# Engineering a nanobody against a bacterial methyltransferase family protein

The starting design was a nanobody of 114 residues, set against strands and neighbouring helices of a bacterial methyltransferase family protein. All structures and binding effects described here were computed, and none was measured in an experiment.

Target sequence: MAAENPGTVIEIGLAYGSSALAIGEALISVGGKRHLILDPFQESEFRDAGWKAIRAAQLDGIATLLRERSQIALPRFATEGLSADAAFVDGSHVFHNVFIDLYYLQMVIRPGGLVVLDDYWWPGVATAAHYFETNLGWQSQEVANGTPGRLRALRLPESPVKSDFRRLTPFWL

Starting nanobody, numbered sequentially rather than by an antibody scheme: QVQLVESGGGLVQAEGSLRLSCLVSGDSSNILAIGWYRQAPGKQREFVARINYDDYKDYADSVRGRFTISKDNSKKTLYLQMGSLQPEDTAVYYCRLDSAKIYWGQGTQVTVSS

Computed backbone of the complex, before any changes:
């Protein structure tokens, strides 16, 4: 009777699959139910190497590869009421693409959920994240045991912060 | 609400064939993926095959080349054509639908005798 919304993690970008393997193993260990991976270029750019790695690790039952751009899939998820607990962002490094991904992720990731950005050392990635930190109440969390500056973990607020069109806190780095 | 009802299971001899059906009822709009999983006694549930929203099909390595997943949208039915069945394919087969929520059917037993 009591329906449990199973743990769902969204990953933007698959490439060669190293982060997806780690996420899939973590989900299994905590009883998570779904890993949604968005990568429209897996076949064309990587000859499906990342997906083949997921199959070889027998994670293809928990992971689903959606070969669709995040700019199309994430708005649809938001409209359909899909809720996820966390996201790993490892797609485009261009500011506006990262910004758009984060914008829609705030509608899909549950309050208090986690968003982890890869390649945070690129200015477009860092600057996009900083807007959400300084203007919308996302809070950084310590990332243990990693290359300095590569990963940024951000916790979404328990209550959404509304934008005030009369104010903009500078976010450029 | 979505309900999934599997059918078509049964007893079959090794090297035989069987077709499973999964009838989807209720509001089935906005499907991300729909597929089959199986669970043998004392084992964890494992992935078998899936059709994604873009009609891309994924198969577990253990069934690739022997099983074919398909769907008939007019009948709201998902199929699994199973060929070259072996005793290790013996399991309860479950239909799963991924949308905003995850739905499971009750399962249908497939038994492959040697």
């Amino acid at each position: 009777m009591a329906a449990e919304n199973p743990g769902t993690v969204i990953e933007i970008g698959l490439a060669y699959g190293s982060s997806a393997l780690a996420i899939g193993e973590a989900l299994i260990s905590v009883g998570g139910k779904r890993h949604l991976i968005l990568d429209p270029f897996q076949e064309s750019e990587f000859r499906d190497a990342g997906w083949k790695a997921i199959r070889a690790a027998q994670l293809d039952g928990i992971a689903t590869l959606l070969r669709e751009r995040s700019q199309i899939a994430l708005p649809r998820f938001a409209t359909e009421g899909l809720s996820a607990d966390a996201a790993f962002v490892d797609g485009s490094h261009v500011f506006h693409n990262v910004f758009i991904d984060l914008y829609y992720l705030q509608m899909v990731i549950r309050p208090g959920g986690l968003v982890v950005l890869d390649d945070y050392w690129w200015p477009g990635v860092a600057t996009a994240a900083h807007y959400f930190e300084t203007n919308l109440g996302w809070q950084s969390q310590e990332v243990a045991n990693g290359t300095p500056g590569r990963l940024r973990a951000l916790r979404l607020p328990e209550s959404p912060v509304k934008s005030d069109f009369r104010r903009l806190t500078p976010f450029w780095l | 609400q979505v309900q999934l009802v599997e059918s078509g299971g049964g007893l079959v001899q090794a090297e035989g064939s069987l077709r499973l059906s999964c009838l989807v009822s209720g509001d089935s709009s906005n499907i991300l993926a729909i597929g089959w999983y199986r669970q043998a006694p004392g084992k964890q549930r494992e992935f078998v095959a899936r059709i994604n929203y873009d009609d891309y099909k994924d198969y577990a390595d253990s069934v690739r080349g022997r099983f074919t997943i398909s769907k008939d949208n007019s009948k709201k039915t998902l199929y699994l054509q199973m060929g070259s069945l072996q005793p290790e394919d013996t399991a309860v087969y479950y239909c799963r639908l991924d949308s905003a929520k995850i739905y499971w059917g009750q399962g249908t037993q497939v038994t492959v005798s040697s």

The nanobody's CDR1 loop lay against F77 and E80 on a target helix. CDR2 followed the target from A63 to E68 and also reached W51, while CDR3 gathered around target R34. The framework took part too, with Y37 and F47 resting on the target loop at D60 and G61.

Each candidate was made from the working design, the best one so far, and compared with it.

## The contacts around target G61 and R34

The first candidate combined R to V at position 50 with I to Y at position 102. In CDR2, R50 had hydrogen-bonded to the backbone of target D60 and A63 and leaned on T64. In CDR3, I102 had rested against target P6 and R34. The predicted effect was strongly negative, and no reliable binding arrangement emerged. Valine cannot make arginine's side-chain hydrogen bonds, and tyrosine may have been too bulky, but their effects could not be separated.

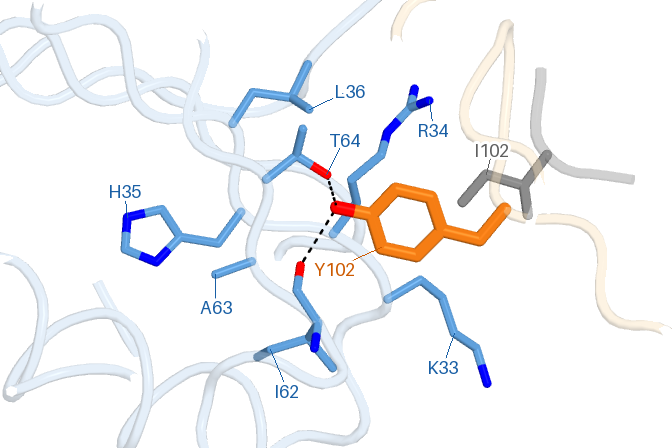
The replacement of I by Y at position 102 near target R34 and L36, with the old side chain in gray, the new one in orange and target residues in blue. In every panel, a dashed line is a polar contact in that particular model; the text counts only contacts that most of the models share.

Next came R to K at position 96, in CDR3, where the arginine had only grazed target K33, R34 and G61. Although the charge was conserved, the predicted effect was negative. The lysine brushed K33 alone. Such faint contacts explain little, and the arginine may instead have helped to support the loop.

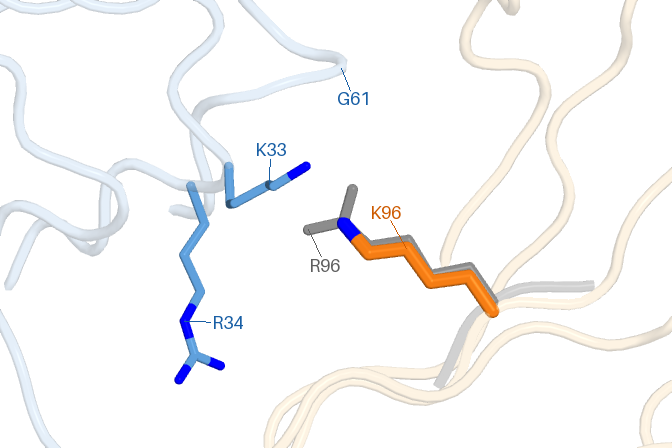
R to K at position 96, with target K33, R34 and G61.

Another candidate paired R to H at position 96 with A to G at position 100. R96 lay at the margin of the contact, whereas A100 had a backbone hydrogen bond to target R34 and touched L82. This pair had a large negative predicted effect, leaving the placement of the nanobody uncertain. Histidine is shorter than arginine and usually uncharged, and glycine adds flexibility, so either could have unsettled CDR3.

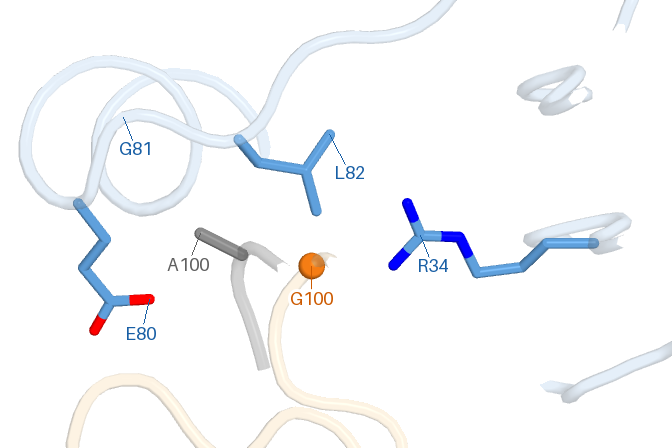
A to G at position 100, with target R34, E80, G81 and L82.

In CDR2, R to L at position 50 was tested with D to S at position 58. R50 had held the target backbone at D60 and A63, and D58 had hydrogen-bonded to target W51. The predicted effect was negative. The nanobody shifted, with L50 against target G61 and S58 bonded to target D60, and its L32 moved from target F77 to L66. These new contacts apparently did not make up for those lost.

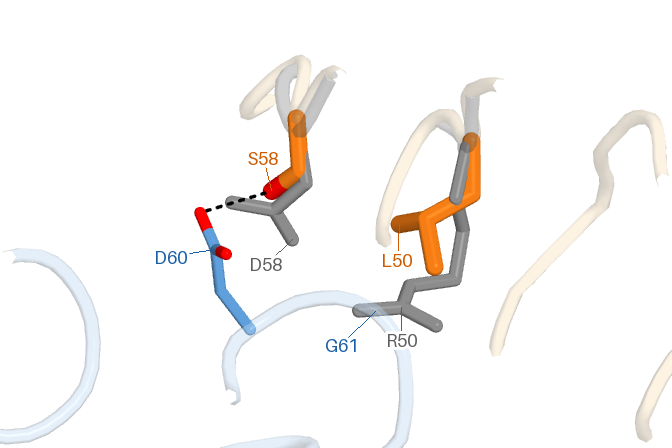
R to L at position 50 and D to S at position 58 near target D60 and G61, with the old binder laid onto the new pose.

The replacement of R by I at position 50 was made alone, at the residue that had bonded to target D60 and A63 and touched T64. Its predicted effect was negative. Isoleucine found no lasting partner, the nanobody shifted, and framework Y37 lost its hold on target G61. This suggested that arginine's long reach and hydrogen bond donors helped to fix the whole binder in place.

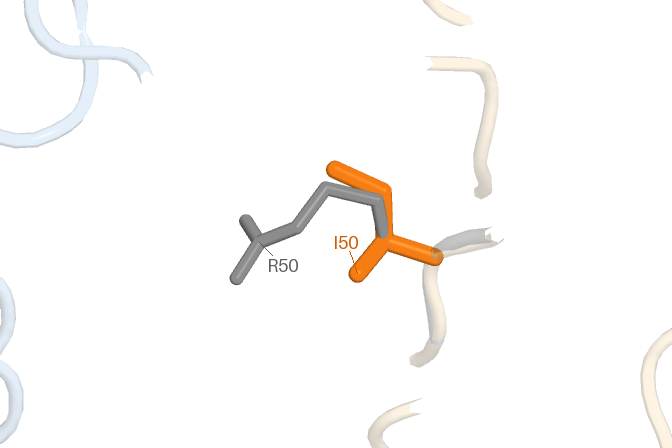
R to I at position 50, with the old binder laid onto the new pose and no target residue close enough to be drawn.

Within CDR3, R to P at position 96 accompanied I to T at position 102. The arginine had skimmed target K33, R34 and G61, and the isoleucine had lain against P6 and R34. The predicted effect was strongly negative, with no dependable model of the complex. Proline may have distorted the base of the loop, and threonine reduced the nonpolar surface, though neither could be blamed individually.

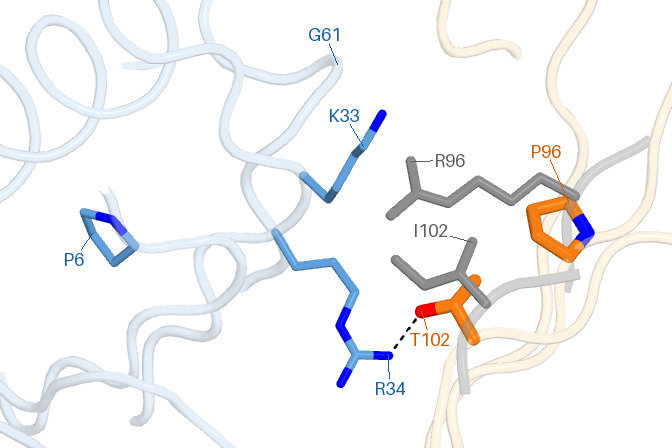
R to P at position 96 and I to T at position 102, with target P6, K33, R34 and G61.

## CDR1, CDR2 and the surface around target L66

In CDR1, the replacement was L to I at position 32, where leucine had touched target F77. The predicted effect was positive. Isoleucine kept F77 and also reached target L36 and L66, so its branching, closer to the backbone, probably fitted this hydrophobic patch better. Elsewhere, binder N52 gained a hydrogen bond to the backbone of target L65, while the D58 bond to target W51 and the A100 contact with target L82 disappeared. This candidate became the working design.

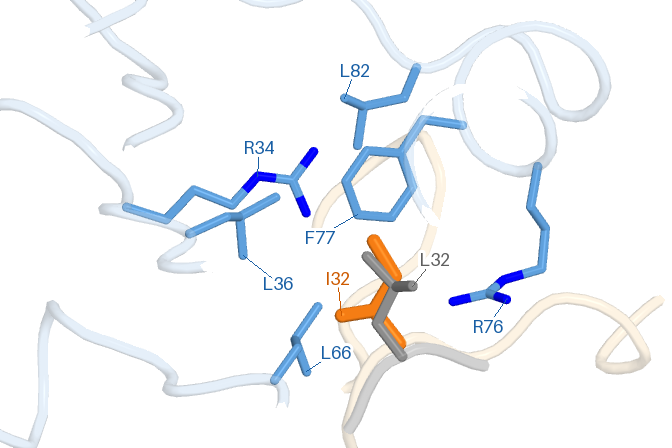
L to I at position 32, with target L36, L66, F77 and nearby residues.

R to N at position 50 was then combined with Y to F at position 59. R50 still bonded to the backbone of target D60 and A63, while Y59 had only brushed target R55 and D60. A strongly negative effect was predicted, and the complex could not be modelled with confidence. Asparagine can donate hydrogen bonds but was probably too short to stand in for arginine. The loss of the tyrosine hydroxyl may also have mattered.

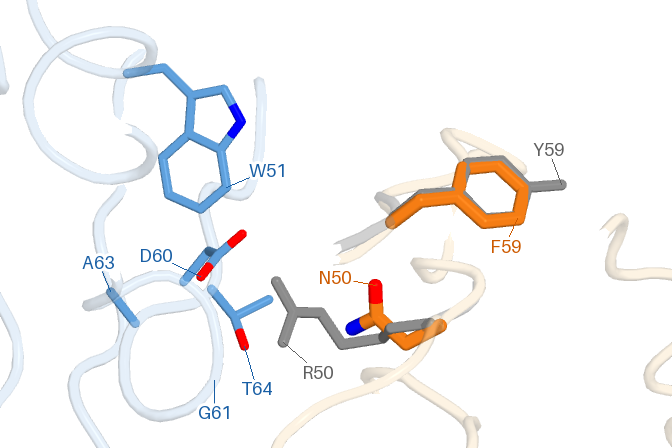
R to N at position 50 and Y to F at position 59 near target W51, D60 and A63, with the variant laid onto the earlier design's pose.

A single replacement, R to Y at position 50, exchanged the same backbone-binding arginine for an aromatic residue. The predicted effect was strongly negative, and no convincing arrangement was found. A rigid ring with one hydroxyl evidently could not do the work of a flexible chain ending in several donors.

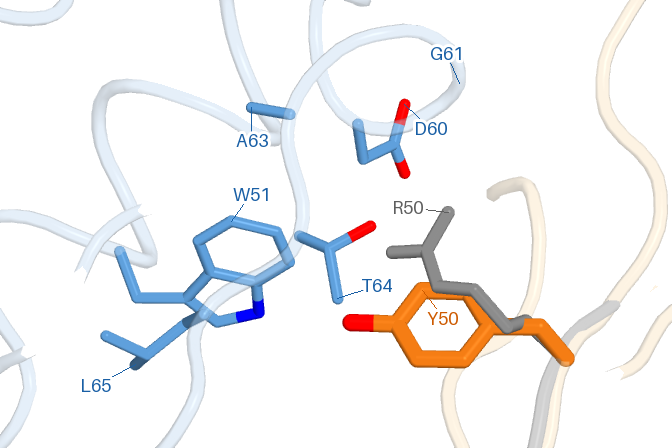
R to Y at position 50 near target D60, A63 and T64, with the variant laid onto the earlier design's pose.

Nearby came N to T at position 52. The asparagine had bonded to the backbone of target L65 and lain against L66. Here the predicted effect was positive. Threonine gave up the hydrogen bond but kept the contact with L66, and its methyl group may have suited the leucine better than a polar amide did. The working design now carried I32 and T52.

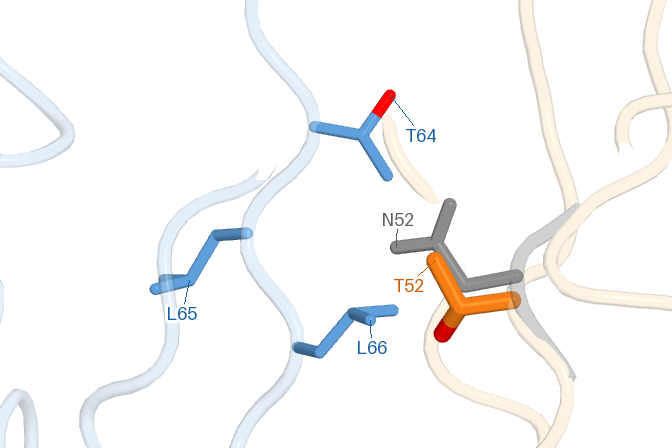
N to T at position 52, with target T64, L65 and L66.

Y to F at position 53 altered a residue that rested on target L66 and E68 and, in the working design, hydrogen-bonded to E68 and R76. The predicted effect was essentially neutral. Phenylalanine preserved the packing without the hydrogen bonds, which suggested that the hydroxyl added little overall. Tyrosine was retained.

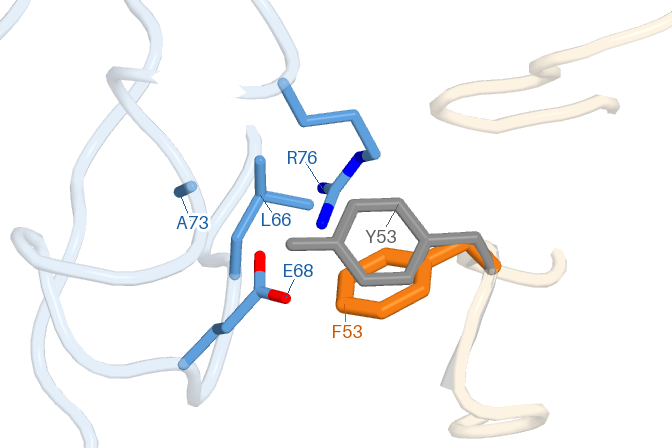
Y to F at position 53, with target L66, E68, A73 and R76.

S to A at position 28 was paired with Y to G at position 56. S28 had no regular target partner, while Y56 had lain against target R67. Together they had a negative predicted effect. Neither new residue made a stable contact. The missing ring against R67 was the likelier cause, although the pairing left this unproven.

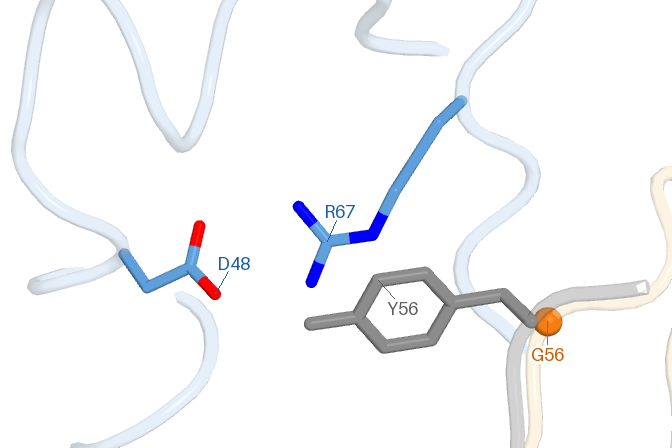
Y to G at position 56, with target D48 and R67.

## CDR3 and the neighbourhood of target R67

In CDR3, S to P at position 99 changed a residue whose backbone bonded to target R34. The predicted effect was negative. That bond survived, but binder Y53 lost its bond to target R76. The local contacts offered no clear explanation, and proline may have constrained the loop unfavorably.

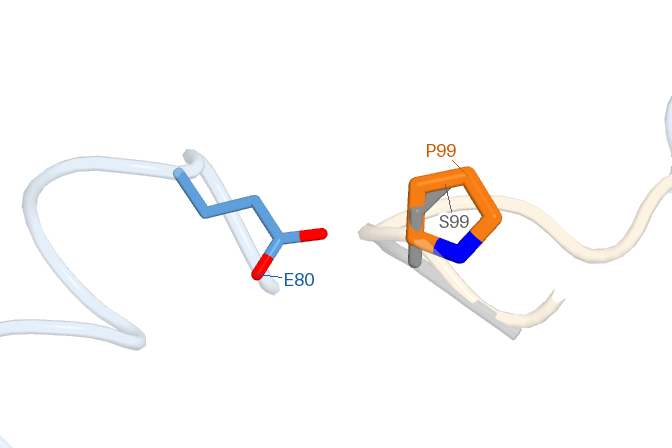
S to P at position 99, with target E80.

Another candidate joined D to N at position 54 with I to V at position 102. D54 had scarcely reached target R67. I102 touched target P6 and R34 and by now shared a backbone hydrogen bond with E4. The predicted effect of the pair was positive. N54 bonded to the backbone of R67, and V102 kept the isoleucine's contacts. Binder I31 gained a backbone bond to target R76 as Y53 lost its bond there, and D58 regained its bond to target W51.

An amide can donate a hydrogen bond where aspartate cannot, and it removes a negative charge near target E68. That made N54 a plausible source of the gain, but neither replacement was tested alone. Both entered the working design.

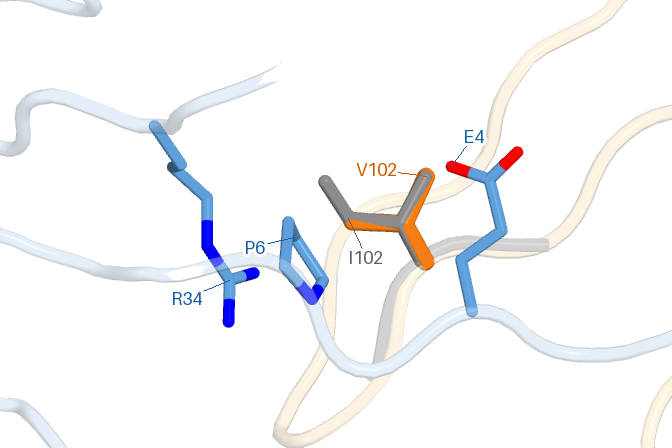
I to V at position 102, with target E4, P6 and R34.

N to K at position 54 then replaced the asparagine bonded to the backbone of target R67. The predicted effect was negative. Lysine held no steady contact, Y53 lost its packing on target L66 and its bond to E68, and I31 lost its bond to target R76. A compact amide seemed to suit this spot better than a long, positively charged chain.

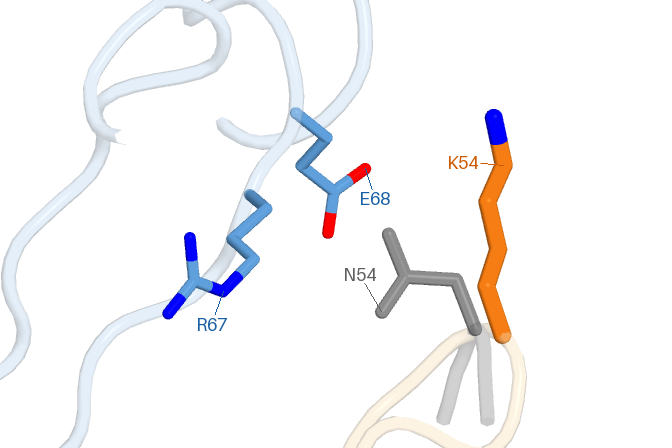
N to K at position 54, with target R67 and E68.

With A to D at position 100, the residue replaced was one bonded through its backbone to target R34. This gave a negative predicted effect. The bond remained, and binder I32 even gained a contact with target L82, so the contacts did not account for the result. A carboxylate may have been poorly accommodated near target E80 and L82.

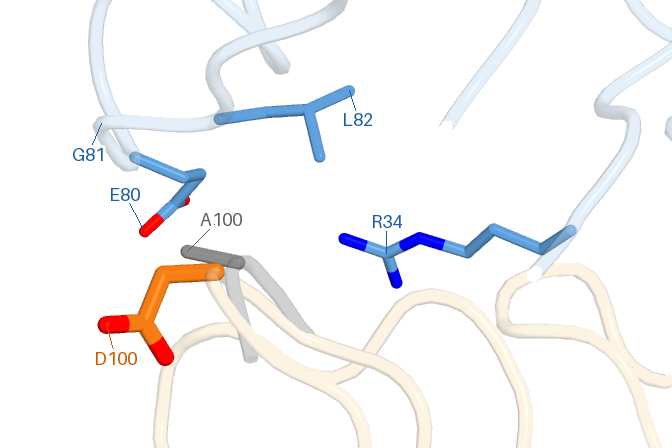
A to D at position 100, with target R34, E80, G81 and L82.

D to L at position 58 was combined with Y to T at position 103. D58 had hydrogen-bonded to target W51, and Y103 had rested on target A3. The predicted effect was strongly negative. L58 lay against W51 and R55 without the bond, and T103 lost touch with the target. New hydrogen bonds appeared elsewhere, but those from binder I31, N54 and V102 vanished. Either replacement could have caused this wider disturbance.

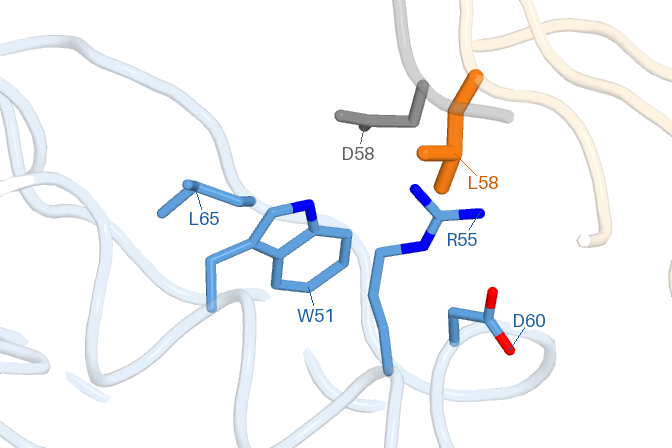
D to L at position 58, with target W51, R55, D60 and L65.

## The complete interface

The best design carried L to I at position 32, N to T at position 52, D to N at position 54 and I to V at position 102. Its predicted binding was far better than that of the starting design, and its interface was modelled with confidence.

Final nanobody: QVQLVESGGGLVQAEGSLRLSCLVSGDSSNIIAIGWYRQAPGKQREFVARITYNDYKDYADSVRGRFTISKDNSKKTLYLQMGSLQPEDTAVYYCRLDSAKVYWGQGTQVTVSS

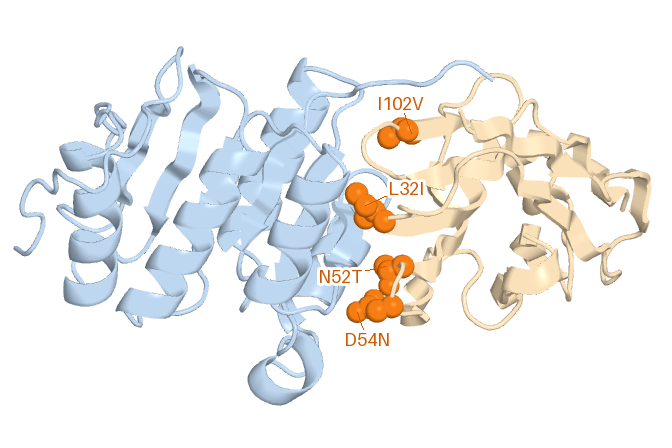
The whole final complex, with the target in pale blue, the binder in pale orange and the side chains that differ from the start as orange spheres.

## What the target asks of a binder

The predictions most consistently favored arginine at binder position 50, reaching the backbone of target D60 and A63. Every candidate lacking it fared worse. They also favored compact, branched side chains around target L66: isoleucine at 32, which also met L36 and F77, and threonine at 52. At 53, either tyrosine or phenylalanine served.

With less certainty, because the evidence came largely from paired replacements, they favored asparagine at 54 and tyrosine at 56 beside target R67, aspartate at 58 against target W51, and valine at 102 and tyrosine at 103 along the target's N-terminal segment. Binder D98 and D61 formed salt bridges with target R34 and R55, respectively, but were never varied, nor were Y37 and F47 on target G61.

In CDR3, the predictions favored keeping R96, despite its faint contacts, along with S99 and A100, whose backbones held target R34. They argued against lysine at 54 or 96, proline at 99, aspartate at 100 and, above all, giving up the arginine at 50.